The target is a DOG1 domain-containing protein from Artemisia annua, possibly a single domain of it: MKTPMPFCEELTVVAGSPFVRDMMIVKFQREVDVLLLDEGELRKKAKEIRNRVAERDMLLGELEHLAVFDSASQSICELSKLQTQDLTEVASILVNVMKKQTRASELLGVIENLKKLPY

The starting design is an 85-residue minibinder: MSKLEKIKLPDISPELQEEINNVAGDIVEIADADWSGKGFDDEDYEFLKRFVADSNRAYEKRGLEVELEFDDETKKIKLKLKEKN

A model of the two together, with the target as the first chain:
């Protein structure tokens, strides 16, 4: 969902002086920096899980050749559960990446509007 | 607040809803998300499609009459009821 952050009278009221505006810009920029760092860490975690999924894909491929043995069938079932968990976790991580990106974009818009305030 | 209240599936029981959650994890938030225009690359979308396919396999294995659909044009995921019989 995209809600425009208005250059509206609310920002003008809150940032009633150049000093307050500058303090708000600094605080919002620090939050943006943290959000971008958090996004990077989330993407790193997602990549590690994707690599783990790829490794299990190779193992599952080999175990299918052994499916006539009962022990191989049990291992296939257990590894498949881990694959499902990891696929779901990657999707959830990407949702959190999206949340970080959205918040950072909103704050950058607020910063740009604060910079335009007339004093 | 239940994340599943955002999915507009008619006439599903709370028991079916919980079973879907157990199989697919946090499916509501993933399905409710707008994946378009957010800087996701082709690798991200391929994993989402794989997540959808894997979830549907699990639903079918458990006899659940639901399925996920990834719309490649809109980049949205929907959870739908399968036709009976």
């Amino acid at each position: 969902m995209k809600t425009p952050m208005p250059f509206c009278e609310e920002l003008t009221v809150v940032a009633g002086s150049p000093f307050v505006r500058d303090m708000m810009i600094v605080k919002f920029q620090r939050e943006v920096d943290v959000l971008l760092l958090d996004e990077g860490e989330l993407r790193k975690k997602a990549k590690e899980i994707r690599n783990r999924v790829a490794e299990r894909d190779m193992l599952l491929g080999e175990l299918e050749h052994l499916a006539v043995f009962d022990s191989a069938s049990q291992s296939i079932c257990e590894l498949s559960k881990l694959q499902t968990q990891d696929l779901t976790e990657v999707a959830s991580i990407l949702v959190n990446v999206m949340k970080k990106q959205t918040r950072a974009s909103e704050l950058l818009g607020v910063i740009e509007n604060l910079k335009k305030l007339p004093y | 607040m239940s994340k599943l209240e955002k999915i507009k599936l008619p006439d599903i029981s709370p028991e079916l809803q919980e079973e879907i959650n157990n199989v697919a994890g946090d499916i509501v938030e993933i399905a409710d998300a707008d994946w378009s225009g957010k800087g996701f690359d082709d690798e991200d979308y391929e994993f989402l499609k794989r997540f959808v396919a894997d979830s549907n396999r699990a639903y079918e294995k458990r006899g659940l009459e639901v399925e996920l659909e990834f719309d490649d044009e809109t980049k949205k995921i929907k959870l739908k009821l399968k036709e009976k019989n």

The site is a helical surface. Target Leu87, Ala91, Leu94, Val95 and Met98 form a hydrophobic strip, bordered by the charged Arg43, Arg50, Asp57 and Lys99 and the polar Thr84. The binder covers it with its second and third helices and the loop between them. All structures and outcomes here are predictions from modelled complexes, not measurements. Each variant is made from the current lead, initially the starting design, and compared with it.

Lys38Leu, in the binder's loop, ranks lower. The lysine lies against target Met98, while its backbone hydrogen-bonds to target Gln101. Leucine could in principle do both, yet the binder is no longer placed reliably, so these contacts do not explain the result.

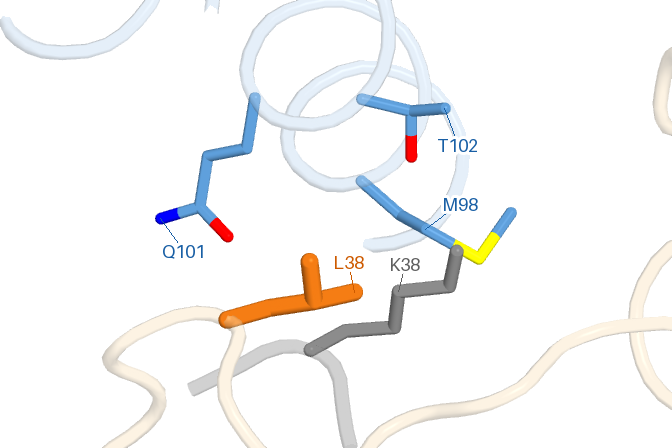
Lys38Leu, with the old side chain in gray, the new one in orange, and target Met98, Gln101 and Thr102 in blue. Only one of the repeated predictions is pictured each time, with dashes for its possible hydrogen bonds; a bond that most other predictions lack is treated as absent in the text.

With Ala24Glu, Asp34Ala and Asp44Gln together, the modelled interface deteriorates. In the binder, Ala24 has no steady contact and Asp34 only grazes target Met98, but Asp44, on the third helix, forms salt bridges with target Arg43 and Arg50. Losing that charge is a plausible reason the pose becomes uncertain, although the three effects cannot be separated.

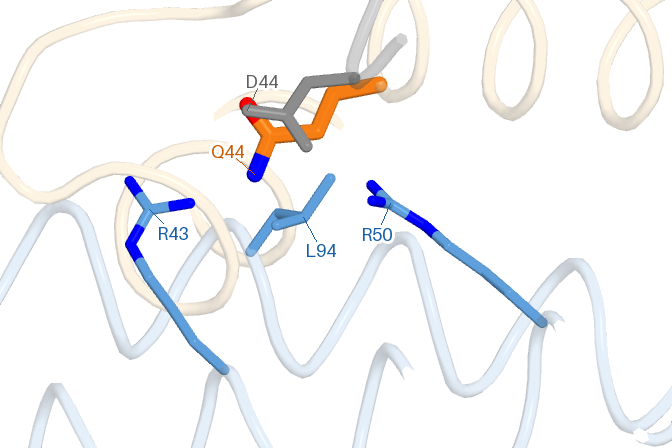
Asp44Gln, laid onto the earlier pose, with target Arg43, Arg50 and Leu94.

Phe40Leu ranks higher and becomes the current lead. In the loop, phenylalanine touches target Leu94 and Met98; leucine keeps only Met98. The backbone of binder Gly39 gains a hydrogen bond to target Arg43, while binder Ala33 and Glu43 lose their packing against target Met98 and Arg50, respectively. A smaller hydrophobic side chain may let the loop settle more favorably.

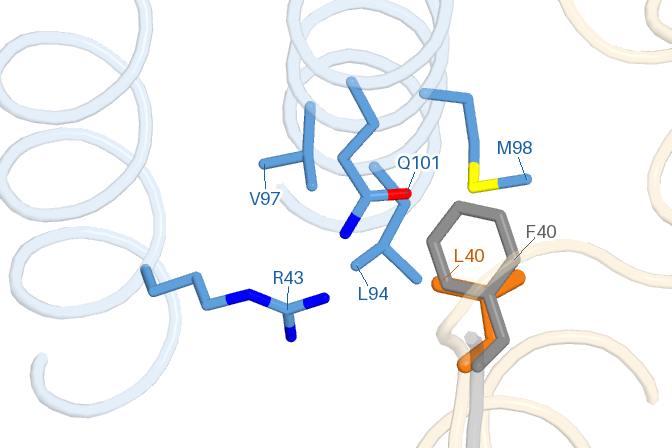
Phe40Leu beside target Arg43, Leu94 and Met98.

Asp44Thr ranks far lower. The aspartate pairs with target Arg43 and Arg50 and rests against target Leu94, whereas the threonine variant has no dependable pose. A neutral side chain cannot form those salt bridges, and a β-branched one may also suit the helix poorly.

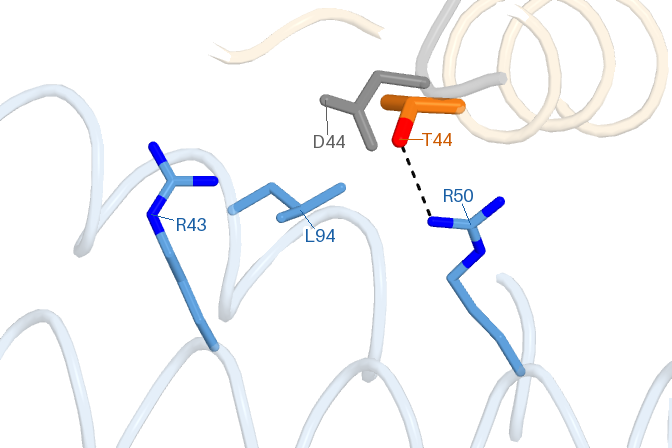
Asp44Thr facing target Arg43, Arg50 and Leu94.

Arg50Gln, on the binder's third helix, makes the modelled interface deteriorate sharply. This arginine forms a salt bridge with target Asp57 and lies along target Leu87. Glutamine is shorter and uncharged, which probably explains why the docking becomes uncertain.

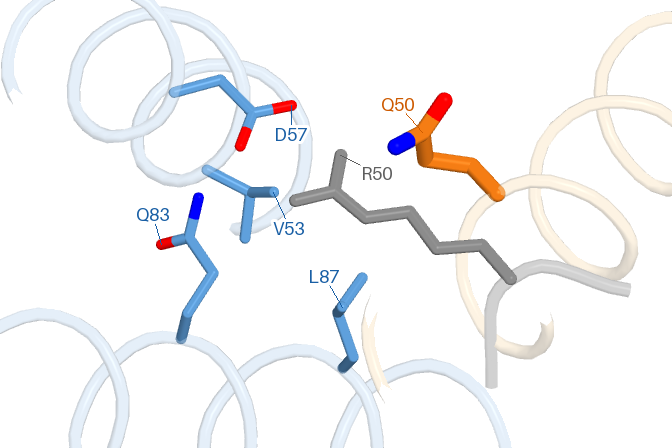
Binder Arg50Gln with target Val53, Asp57, Gln83 and Leu87.

Lys38Val ranks much lower. In the current lead, the lysine still touches target Met98; with valine, no clear binding arrangement emerges. A short, branched side chain may fit this loop less well than a long, flexible one.

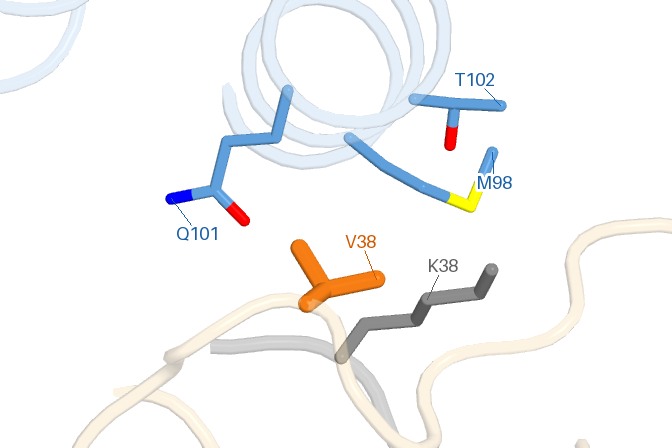
Lys38Val near target Met98, Gln101 and Thr102.

Lys38Ile also ranks far lower. Isoleucine offers target Met98 more hydrocarbon than valine does, but the binder's position remains unresolved. Hydrophobic surface alone appears to be no substitute for this lysine.

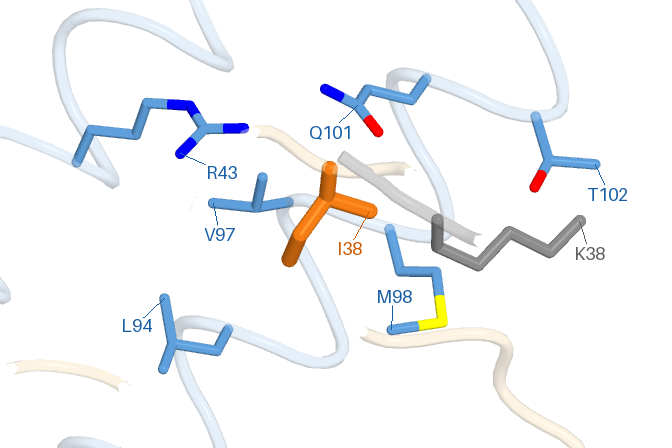
Lys38Ile with target residues including Met98 and Gln101.

With Leu48Thr, the modelled interface deteriorates. This third-helix leucine meets target Ala91 and Leu94 in the middle of the strip. Threonine, smaller and partly polar, presumably covers that surface less well, and its complex is too uncertain to show new contacts.

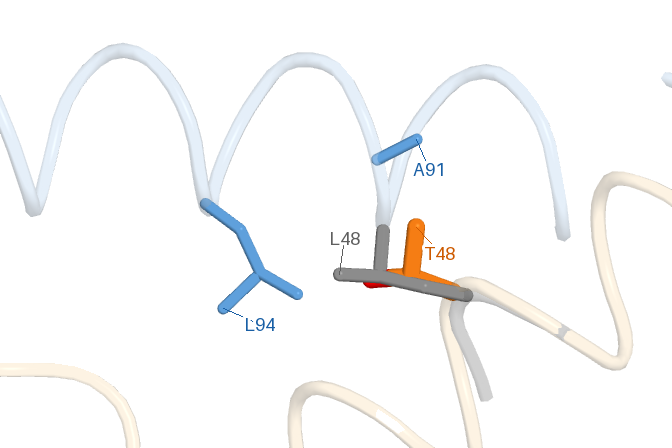
Leu48Thr opposite target Ala91 and Leu94.

Glu29Trp, on the binder's second helix, ranks lower. The glutamate forms a salt bridge with target Lys99, while tryptophan leaves the pose in doubt. Either the added bulk or the lost charge could be responsible.

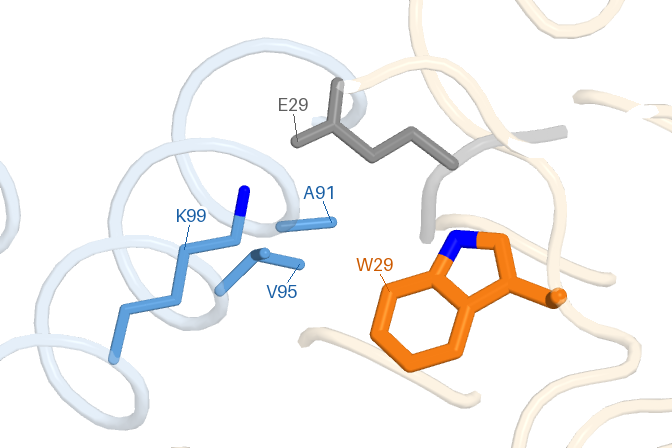
Glu29Trp, laid onto the earlier pose, with target Ala91, Val95 and Lys99.

Asp44Lys ranks far below the current lead. It puts a positive charge where aspartate engages target Arg43 and Arg50, and no reliable complex results. Repulsion is likely, and together with the threonine result this suggests that the position needs a negative charge.

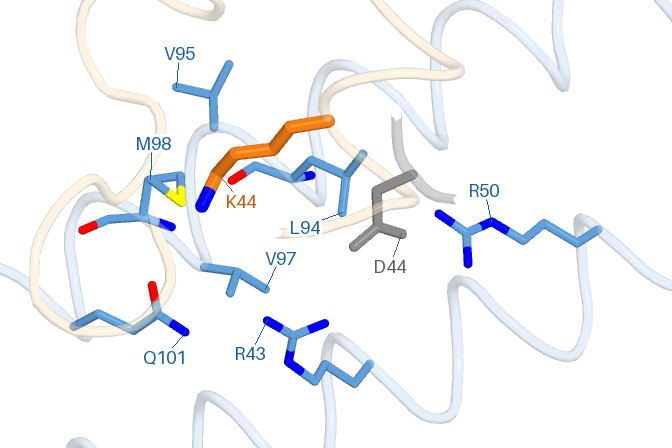
Asp44Lys, overlaid on the earlier pose, near target Arg43, Arg50 and Leu94.

When Asp26Lys, Ile30Val and Leu48Tyr are combined, the modelled interface deteriorates greatly. Binder Asp26 has no steady contact, binder Ile30 sits against target Ala91 and Ser92, and binder Leu48 against target Ala91 and Leu94. The variant reverses a charge, shortens one packing side chain and enlarges another; any of these could account for its poorly defined pose.

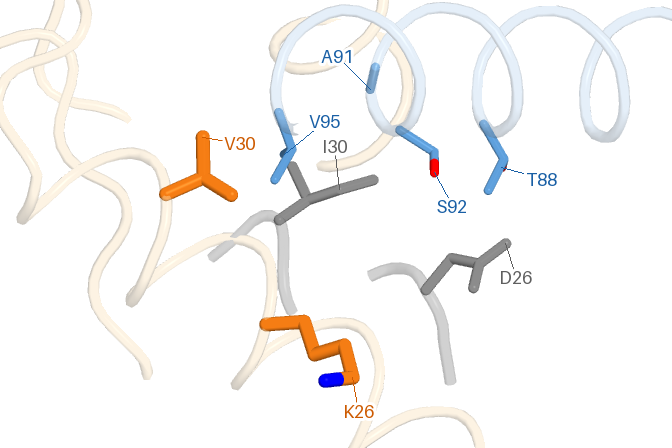
Asp26Lys and Ile30Val, laid onto the earlier pose, with target Thr88, Ala91, Ser92 and Val95.

Leu40Lys ranks far lower. Leucine rests on target Met98, but with lysine the binder cannot be positioned with confidence. Since both phenylalanine and leucine support an interface, the likely difficulty is bringing a charge onto the hydrophobic strip.

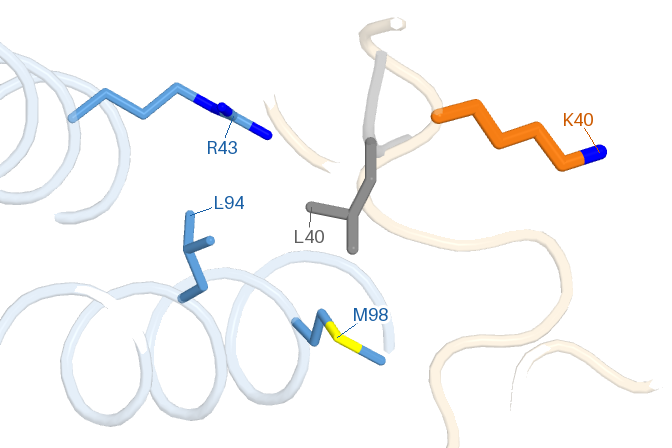
Leu40Lys beside target Arg43, Leu94 and Met98.

Lys38Leu, now made in the design carrying Leu40, ranks much lower. Once more, a complex with lysine against target Met98 gives way to an uncertain one. Leucine, valine and isoleucine are all branched and uncharged, so lysine's charge or its effect on loop shape may matter more than its packing.

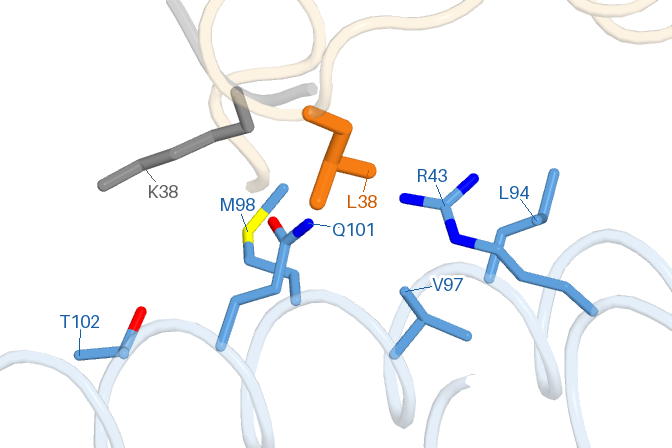
Lys38Leu with target residues including Leu94, Met98 and Gln101.

With Asp54Asn, the modelled interface improves greatly, and this variant becomes the current lead. On the third helix, the aspartate hydrogen-bonds to target Thr84 and touches both it and target Leu87. Asparagine keeps the hydrogen bond and the Leu87 contact, and the binder shifts its pose. A neutral amide may be easier to bury beside leucine than a carboxylate with no salt-bridge partner, though the local contacts alone do not explain so large a gain.

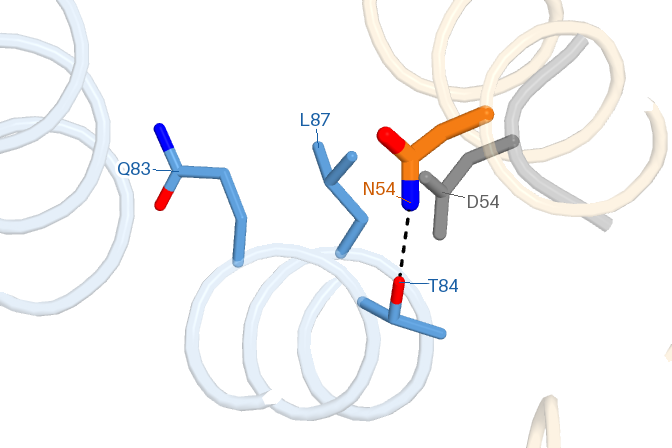
Asp54Asn with target Gln83, Thr84 and Leu87.

The combination of Asn22Asp, Glu29Asp and Glu43Gln ranks higher, and all three are carried forward in the current lead. Binder position 22, previously without a steady contact, now brushes target Lys81. Binder Asp29 loses the salt bridge to target Lys99 and only skims target Val95, while binder Gln43 trades a salt bridge with target Arg50 for a glancing contact. These mostly reduced contacts do not explain the gain, and no single replacement can take credit, but both bridges appear dispensable in this combination.

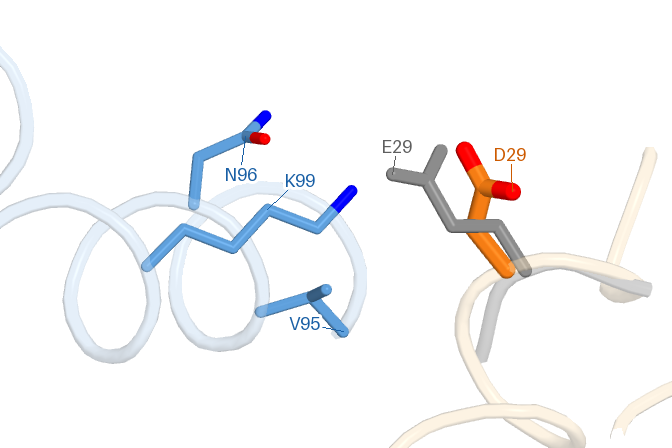
Glu29Asp near target Val95, Asn96 and Lys99.

Asp26Arg ranks far lower. This loop aspartate only just reaches target Thr88, yet arginine leaves no trustworthy pose. So slight a contact explains little. The earlier variant containing Asp26Lys also ranks far lower, which hints that a long, positive side chain is poorly tolerated here.

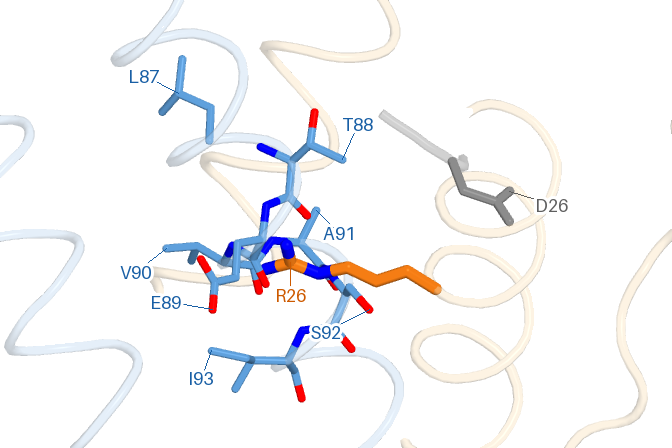
Asp26Arg, overlaid on the earlier pose, with target Leu87 through Ile93.

Phe51Ala causes the modelled interface to deteriorate severely. From the third helix, the ring spans target Leu87, Thr88 and Ala91. Alanine's methyl group cannot fill that space, and the missing surface probably accounts for the unsettled docking.

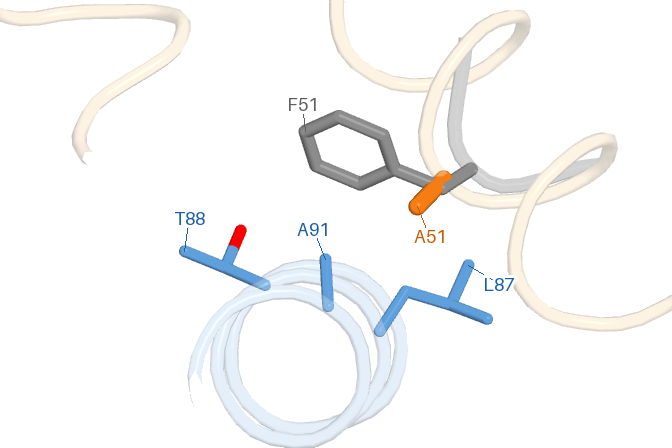
Phe51Ala opposite target Leu87, Thr88 and Ala91.

Trp35Phe ranks about the same, so the current lead keeps tryptophan. Either ring reaches from the loop to target Leu94, Val95 and Met98. With phenylalanine, binder Gly39 gains a backbone hydrogen bond to target Gln101 and binder Leu48 regains contact with target Ala91 and Leu94, while binder Ala33 loses target Val95. The smaller ring seems sufficient, perhaps helped by these adjustments.

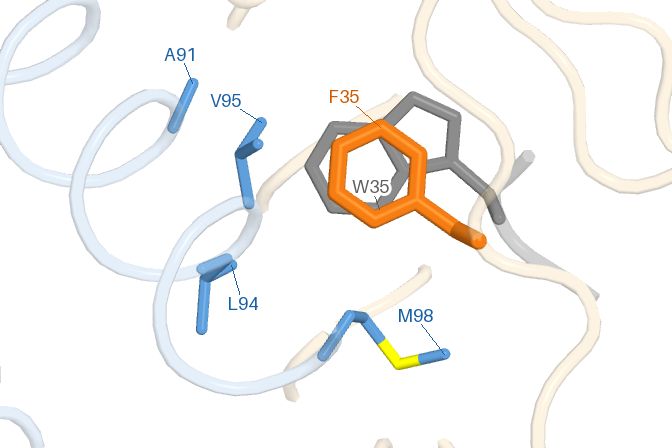
Trp35Phe with target Ala91, Leu94, Val95 and Met98.

Together, Asp22Gly, Leu40Glu and Phe47Val rank far lower. In the current lead, Asp22 grazes target Lys81, Leu40 covers target Leu94 and Met98, and Phe47 lies against target Arg50, Leu87 and Val90. The variant has no well-defined placement. Glycine may loosen the first helix, glutamate brings charge to the strip, and valine removes a broad ring, but their shares are unknown.

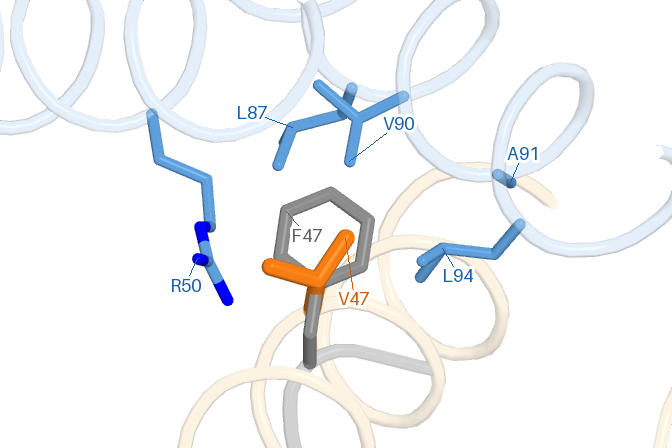
Phe47Val with target residues including Arg50, Leu87 and Val90.

The best design overall carries Asn22Asp, Glu29Asp, Phe40Leu, Glu43Gln and Asp54Asn. It ranks far higher than the start, and its interface is predicted with confidence: MSKLEKIKLPDISPELQEEINDVAGDIVDIADADWSGKGLDDQDYEFLKRFVANSNRAYEKRGLEVELEFDDETKKIKLKLKEKN

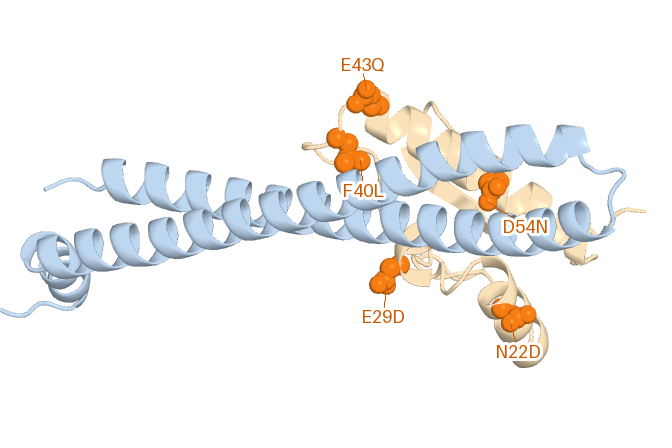
The final complex, with the target in pale blue, the binder in pale orange, and side chains that differ from the start as orange spheres.

For this target, the predictions favor a binder that covers the hydrophobic strip with nonpolar side chains. On the binder, that means aromatic rings at 47 and 51, tryptophan or phenylalanine at 35, isoleucine at 30, and leucine at 40 and 48. Positions 30 and 47 change only alongside others, so their case rests mainly on their contacts.

Around the strip, the predictions favor specific polar partners: binder Asp44 for target Arg43 and Arg50, binder Arg50 for target Asp57, and a neutral asparagine at binder position 54 for target Thr84. Backbone hydrogen bonds from binder Ala24 to target Thr88 and from binder Gly39 to target Arg43 complete the modelled interface. The salt bridges from binder positions 29 and 43 appear optional.

To preserve predicted binding, avoid removing the binder's charges at 44 and 50, putting a charge at 40, or shrinking the side chains at 48 and 51. Also avoid tryptophan at 29, arginine at 26, and branched hydrophobic residues in place of Lys38, even though these positions make little direct contact in the final model.